# Mutating a minibinder against bacterial SsrA-binding protein

The target is bacterial SsrA-binding protein: MEANETVKVVAQNRKARHDYHVIQTYEAGISLLGTEVKSVREGHVNLRDAFARVHEGEVLLYSMGISAYRNRGYTEVDERRVRKLLLNRSEIRKIQRQVLEKGYTLVPLQVYFKGQYLKVELAVVQGKREYDKRVTKEEQQAKRELDREIKNRRKY

The starting binder is: DDEDPMERALRLFREFPRAFLRYFFEEYDRGFTVEEAFERAYRRATERFPEEIREALKTESGREVYKRLQELLEKLKEKMEEARGQ

Folding the sequences together gives this model.
């Protein structure tokens, strides 16, 4: 019970869940500045407008907001700076294919601690309208086939 | 592996109902009720596509597609029970 692989959610992206349907998820690490760690532990993370892109073999997370904690010195820290997501090479290649060849979008769904490590649930997503269109087409086709087979079978 | 999880799930949506209906009529012809034939056919179809179902359940999109498949078959069951009643 004391071994801490317990997941502790820091922030969720409810807008993404509303706007998109999730095709597949990946667990990514994330590179943070030391000044950001305290804010993240306190839950001062905003995922609403965040998205990711594959750039030169890396996955970069844009527009994730982390409230800055300030010490003496320069006070202007970019709360929405680009951050690198940590994924293995096979995952990055698969994500790149999904984005470039299938036209899917990358968004973070949540940020959480897994033990002492901060993780991002990175999702490959499709707009709900396009998703529903694909599923409804298959559903209607299956229904027509079933109805036809039942009608052809019935004698009594 | 390399196949788009959504495309894999949609292929199941095409193949499962076809196999299911074939099995349903086999069981029904043996004398089982609509409900019994449905359960037996569903089990047989599930056993025919074990890897496809397992893979579909790994992703959110596949789980939703599979759920819609189950709902389709339940509606079919209701339709067939009504037809048998009158």
């Amino acid at each position: 019970m004391e071994a801490n692989e317990t997941v502790k959610v820091v922030a969720q992206n409810r807008k993404a869940r509303h706007d998109y349907h999730v095709i597949q998820t990946y667990e990514a690490g994330i590179s943070l500045l030391g000044t950001e760690v305290k804010s993240v532990r306190e839950g001062h993370v905003n995922l609403r407008d965040a998205f990711a892109r594959v750039h030169e073999g890396e996955v970069l997370l844009y527009s994730m907001g982390i409230s800055a904690y300030r010490n003496r010195g320069y006070t202007e820290v970019d709360e929405r700076r680009v951050r690198k997501l940590l994924l293995n090479r096979s995952e990055i290649r698969k994500i790149q294919r999904q984005v470039l060849e299938k036209g899917y979008t990358l968004v973070p769904l949540q940020v959480y601690f897994k033990g002492q490590y901060l993780k991002v649930e990175l999702a490959v997503v499709q707009g709900k309208r396009e998703y529903d269109k694909r599923v409804t087409k298959e559903e209607q086709q299956a229904k027509r086939e079933l109805d036809r087979e039942i009608k052809n079978r019935r004698k009594y | 592996d390399d196949e788009d999880p959504m495309e894999r799930a949609l292929r199941l949506f095409r193949e499962f109902p076809r196999a299911f209906l074939r099995y349903f009529f086999e069981e029904y012809d043996r004398g089982f009720t609509v409900e019994e034939a449905f359960e037996r056919a569903y089990r047989r179809a599930t056993e025919r596509f074990p890897e496809e179902i397992r893979e579909a359940l790994k992703t959110e999109s596949g789980r939703e597609v599979y759920k819609r498949l189950q709902e389709l078959l339940e509606k079919l069951k209701e339709k067939m029970e009504e037809a048998r009643g009158q």

All structures and outcomes here are computed predictions, and none comes from a laboratory measurement.

1. What happens when R18A and F25E are made together in the binder's first helix? The variant scores below the starting design, which remains the incumbent. Originally, R18 forms a salt bridge with target E145, and the F25 ring lies against target I150 and R153. The variant cannot be placed reliably, so its contacts are unknown. Losing the charge pair could hurt, as could putting a carboxylate beside a nonpolar isoleucine, but this round cannot separate the two.

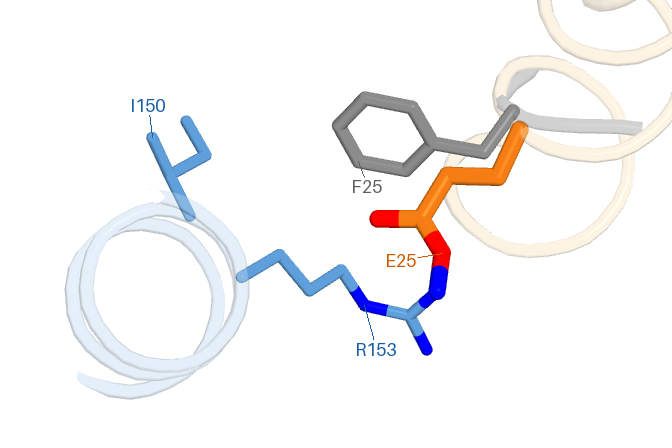
F25E beside target I150 and R153, with the old side chain in gray, the new one in orange and target residues in blue. Dashes in these pictures mark polar contacts in a single prediction; the discussion ignores those that don't recur across predictions.

2. How does L72H, in the binder's fourth helix, fare? Computed binding goes up, and the variant becomes the incumbent. Leucine rests against target K143 and L146, whereas histidine meets target E139. The first helix adjusts too: binder F13 gains target V135 and binder F25 gains target L146 and E149, while binder L10, P17 and L21 lose some contact. A flat ring may suit the surface near E139 better than a branched chain does, though the benefit could also lie in these wider shifts.

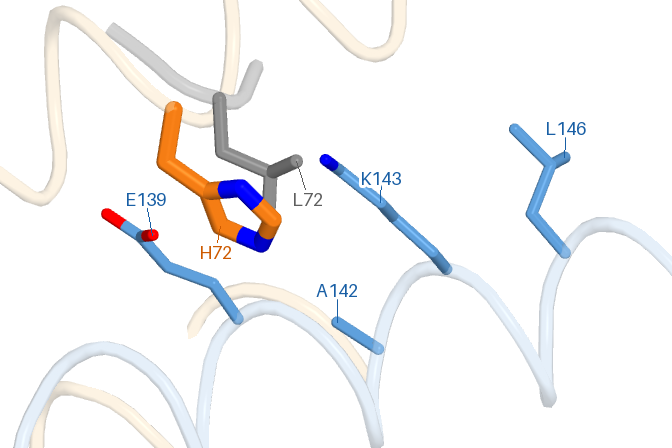
L72H with target E139, A142, K143 and L146.

3. What comes of pairing R18N in the first helix with M80W in the fourth? The pair is predicted to weaken binding greatly and is dropped. In the incumbent, R18 pairs with target E145 and the flexible M80 leans on target L146. No dependable bound arrangement emerges for the variant. Asparagine lacks the charge for a salt bridge, and tryptophan may be too bulky for methionine's place, but neither can be blamed alone.

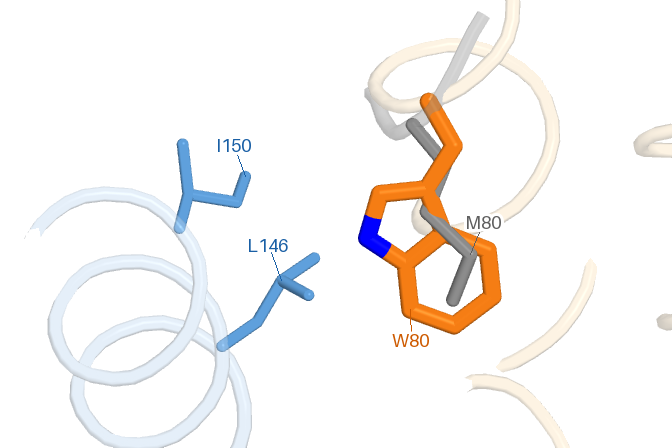
M80W near target L146 and I150, with the variant overlaid on the earlier design's pose.

4. How do E7D and R18K, both in the first helix, affect the design? Together they score above the incumbent, and both are carried forward. E7 lies against target K102 and forms a salt bridge with it, while the shorter D7 bridges to both K102 and R134 of the target. K18 gives up arginine's bridge to target E145 and finds no lasting partner. An acid held between two positive groups is a plausible source of the gain, although this round does not isolate it.

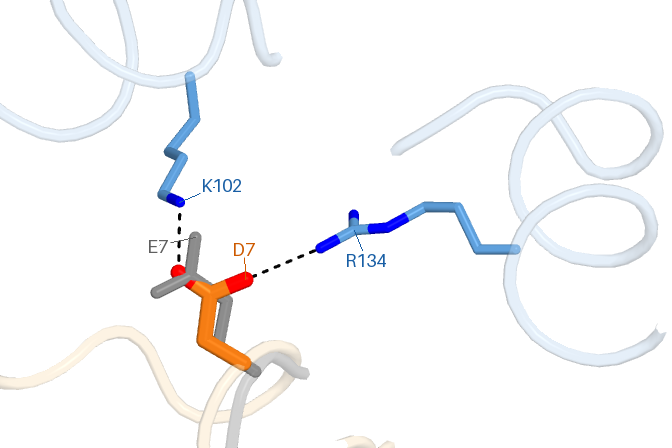
E7D with target K102 and R134.

5. What does M6L do near the start of the first helix? Computed binding goes down, so methionine stays. Either side chain nestles against target I23, Y131 and R134, and the differences lie elsewhere. Binder D4 gains a salt bridge to target R134, binder L10 and F13 trade target R134 and V135 for E138 and A142, and binder F25 loses target L146. Branched leucine may seat the helix differently, but its own contacts do not explain the decline.

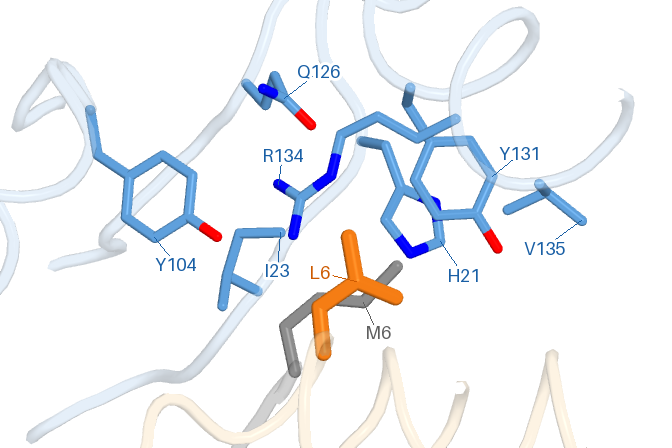
M6L among target H21, I23, Y104, Q126, Y131, R134 and V135.

6. Where does F25I, farther along the first helix, leave the design? It scores far below the incumbent and is discarded. Phenylalanine spans target L146, E149 and R153, of which isoleucine reaches only R153. Some contacts appear elsewhere, but binder S61 loses its hold on target H21 and I23. Both side chains are hydrophobic, so the ring's breadth probably matters, letting it cover successive turns of the target helix.

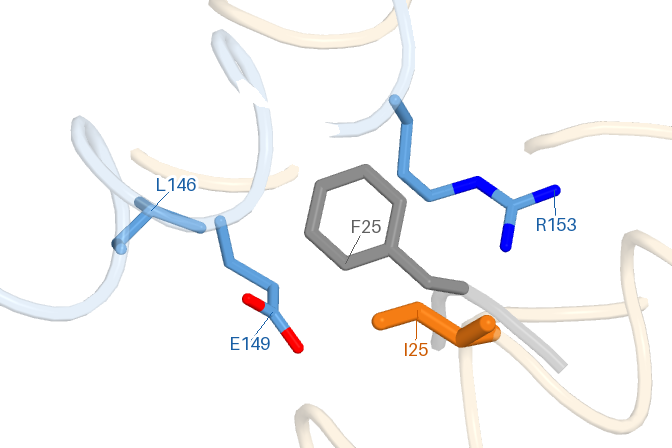
F25I against target L146, E149 and R153.

7. What is the effect of P17T in the middle of the first helix? It is predicted to strengthen binding, and this variant takes over as incumbent. Proline only grazes target A142, whereas threonine settles against it. Binder H72 also gains a hydrogen bond to the backbone of target E139, though binder F13 and R68 lose contact with target V135 and T136, respectively. A closer fit over the small alanine may help, as may restoring the backbone NH that proline denies a helix.

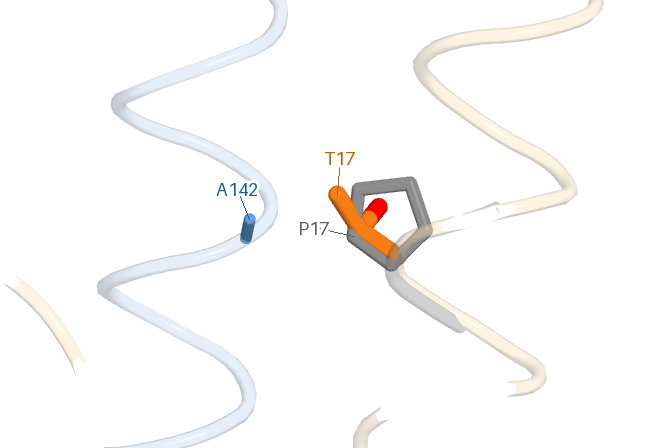
P17T next to target A142.

8. With T17 in place, how does M6L compare? This time it scores about level with the incumbent, which keeps M6. Leucine again preserves methionine's contacts with target I23, Y131 and R134, now without the rearrangements of round 5. The site appears able to take either nonpolar side chain, with any cost depending on the rest of the binder.

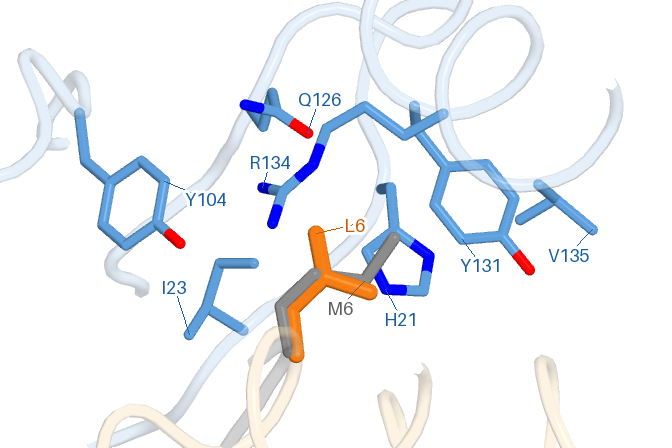
M6L surrounded by target H21, I23, Y104, Q126, Y131, R134 and V135.

9. What if K18R returns arginine to the first helix? Computed binding holds about steady, and K18 is retained. Lysine has no consistent target partner, and arginine merely brushes target Q141 and E145 without remaking the earlier salt bridge. The choice between these positive residues seems to matter little, which points to E7D as the likelier contributor in round 4, although the binder has changed since then.

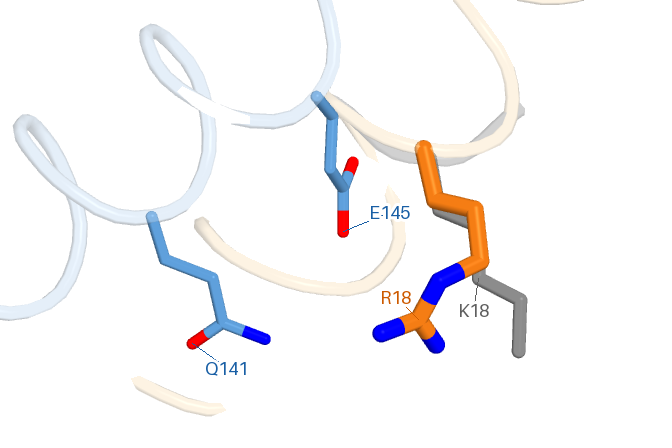
K18R near target Q141 and E145.

10. How does the design respond to D2W in its N-terminal loop? Predicted binding is essentially unchanged, so D2 stays. Aspartate's link to target R97 is a backbone hydrogen bond, while tryptophan spreads across target K94, R97 and Q98. The broader contact brings no advantage, perhaps because a loop resting on flexible polar side chains gains only enough to offset the lost bond.

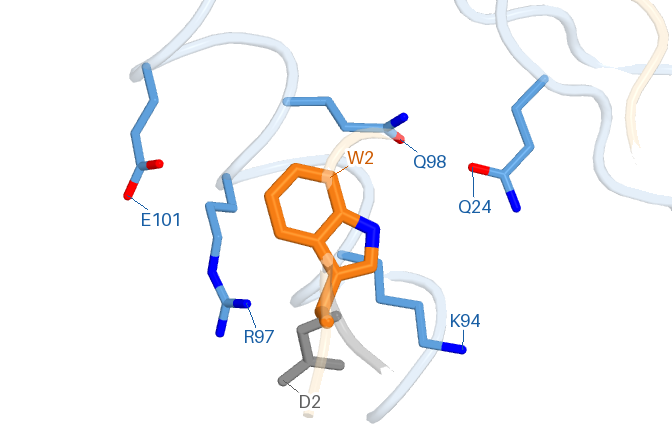
D2W with target Q24, K94, R97, Q98 and E101.

11. What follows from D1E at the very tip of that loop? The variant scores about the same as the incumbent and is not adopted. Aspartate makes only glancing contact with target K94, and glutamate has no regular partner. The mutation keeps the negative charge at a position hardly involved in the interface, which probably leaves it little to alter.

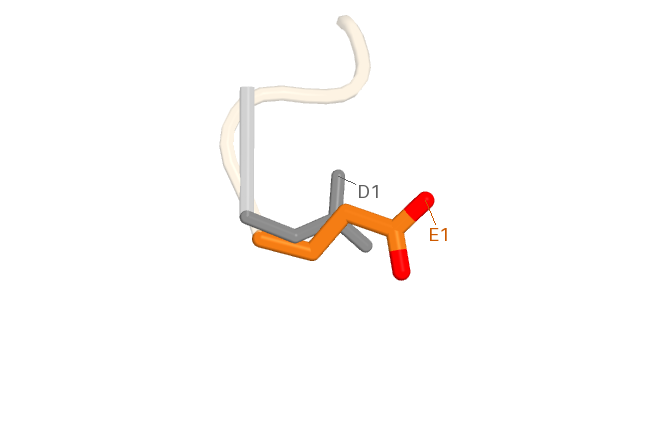
D1E, with no target residue near enough to be drawn.

12. How does F13H in the first helix turn out? It is predicted to leave binding much as it is, and F13 remains. Phenylalanine lies across target E138 and E139, while histidine keeps only E138. Meanwhile binder R68 adds contact with target T136 and E139, and binder L21 loses target L146. These shifts may balance, and a patch made of glutamates may have little need for a strongly hydrophobic ring.

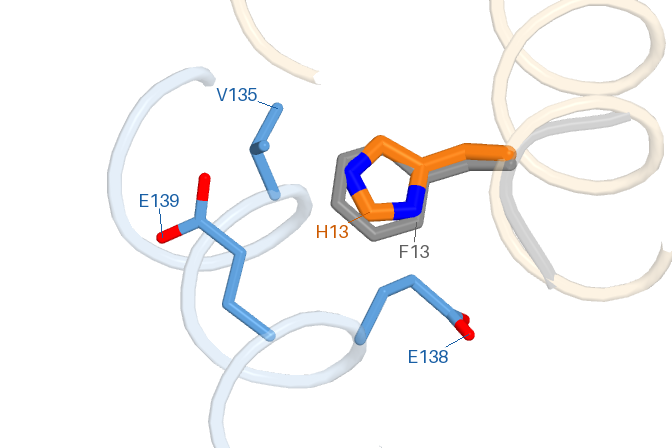
F13H beside target V135, E138 and E139.

13. What does H72F do in the fourth helix? Computed binding stays about where it is, so the incumbent keeps histidine. Phenylalanine cannot make histidine's hydrogen bond to the backbone of target E139, but it covers target E139, A142 and K143. Among other shifts, binder T17 loses target A142 and binder F13 regains target V135. The tie suggests that the hydrogen bond is dispensable when another flat ring supplies broader contact.

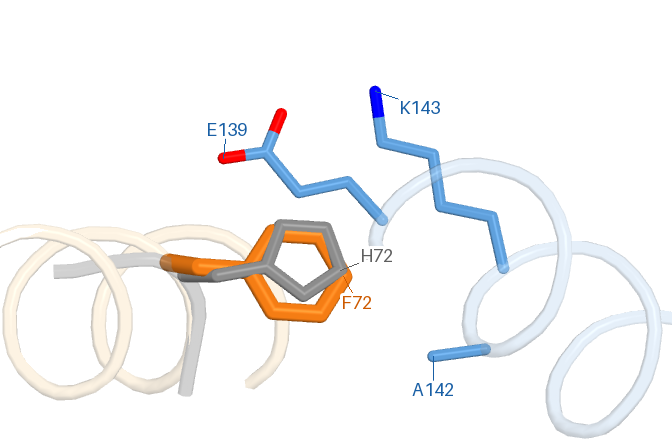
H72F alongside target E139, A142 and K143.

14. What is the result of S61D near the start of the fourth helix? Computed binding goes down sharply, and the mutation is rejected. Serine fits against target H21 and I23 and hydrogen-bonds to H21, while its backbone bonds to that of target V22. The variant has no trustworthy placement to inspect. One likely explanation is that so close an approach would strip water from aspartate's charge without adequate compensation.

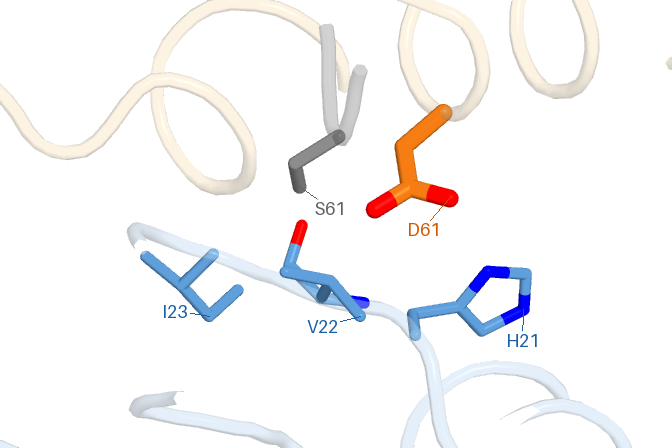
S61D with target H21, V22 and I23.

15. How does H72R, also in the fourth helix, perform? It is predicted to weaken binding, so H72 stays. Arginine remains against target E139 and replaces the backbone hydrogen bond with a salt bridge. However, binder E64 loses its hydrogen bond to target H21, and binder L76 and K79 no longer rest on target K143. The long, charged side chain may unsettle the helix by more than an added charge pair can repay.

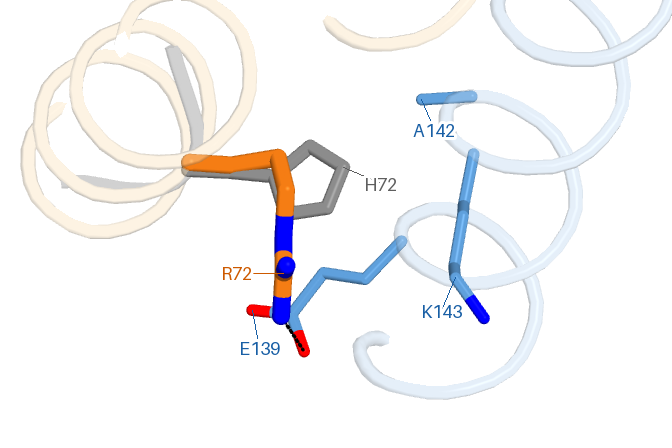
H72R near target E139, A142 and K143.

16. What happens when M6L in the first helix is combined with S61V in the fourth? The pair scores roughly even with the incumbent, and neither is kept. L6 retains the contacts with target I23, Y131 and R134. V61 gives up serine's interactions with target H21, but keeps the backbone bond to target V22 and sits against target I23 and Y131. Since M6L alone is neutral in round 8, valine appears tolerated, suggesting that aspartate's problem is its charge more than the missing hydroxyl.

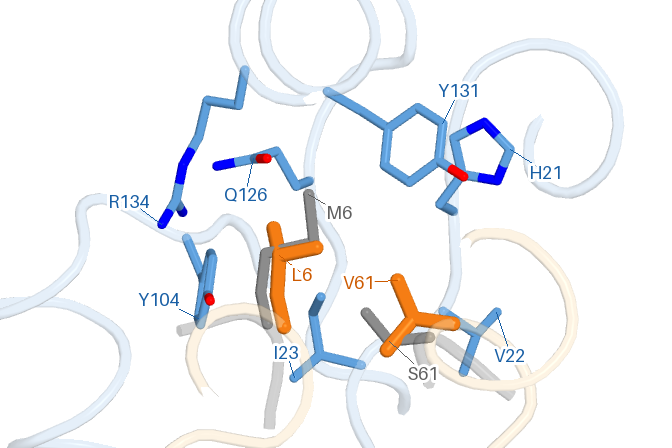
M6L and S61V among target H21, V22, I23, Y104, Q126, Y131 and R134.

The best design overall carries E7D, P17T, R18K and L72H. It scores far above the start, and its interface is predicted with confidence.

Its sequence is: DDEDPMDRALRLFREFTKAFLRYFFEEYDRGFTVEEAFERAYRRATERFPEEIREALKTESGREVYKRLQEHLEKLKEKMEEARGQ

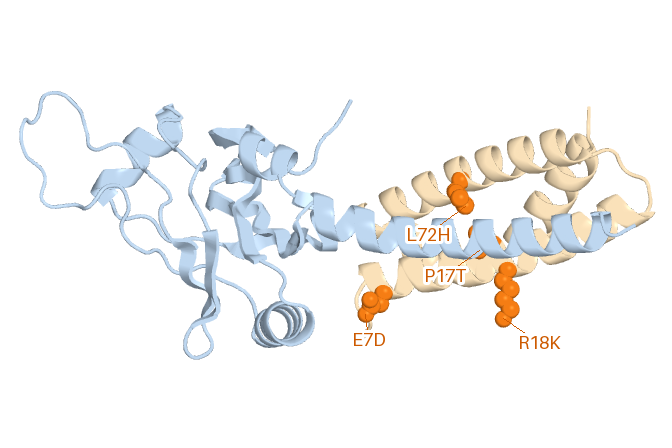
The whole final complex, with the target in pale blue, the binder in pale orange and side chains that differ from the start as orange spheres.

The predictions favor a binder whose first and fourth helices follow the target's helical stretch from Y131 to R154 while also engaging its strand at H21 to Q24. The clearest preferences are a broad aromatic ring at binder position 25, covering target L146, E149 and R153, and a small, uncharged residue at binder position 61, whose backbone pairs with target V22. At binder position 72, near target E139, histidine or phenylalanine is favored over leucine or arginine. At binder position 17, facing target A142, threonine is favored over proline.

Near the binder's N terminus, methionine is the safer nonpolar choice at position 6, and aspartate at position 7 probably helps by reaching target K102 and R134. Binder R14, D29, E60, R68 and K79 also form modelled salt bridges, though their importance is untested. Binder positions 1, 2 and 13 are indifferent to the mutations tried, and position 18 accepts lysine or arginine.

The predictions argue against replacing the ring at 25 with isoleucine, putting an acid at 61, and using the pairs R18A with F25E or R18N with M80W. An added contact or salt bridge is not enough by itself to raise computed binding, so each mutation has to be weighed against what the rest of the interface gives up.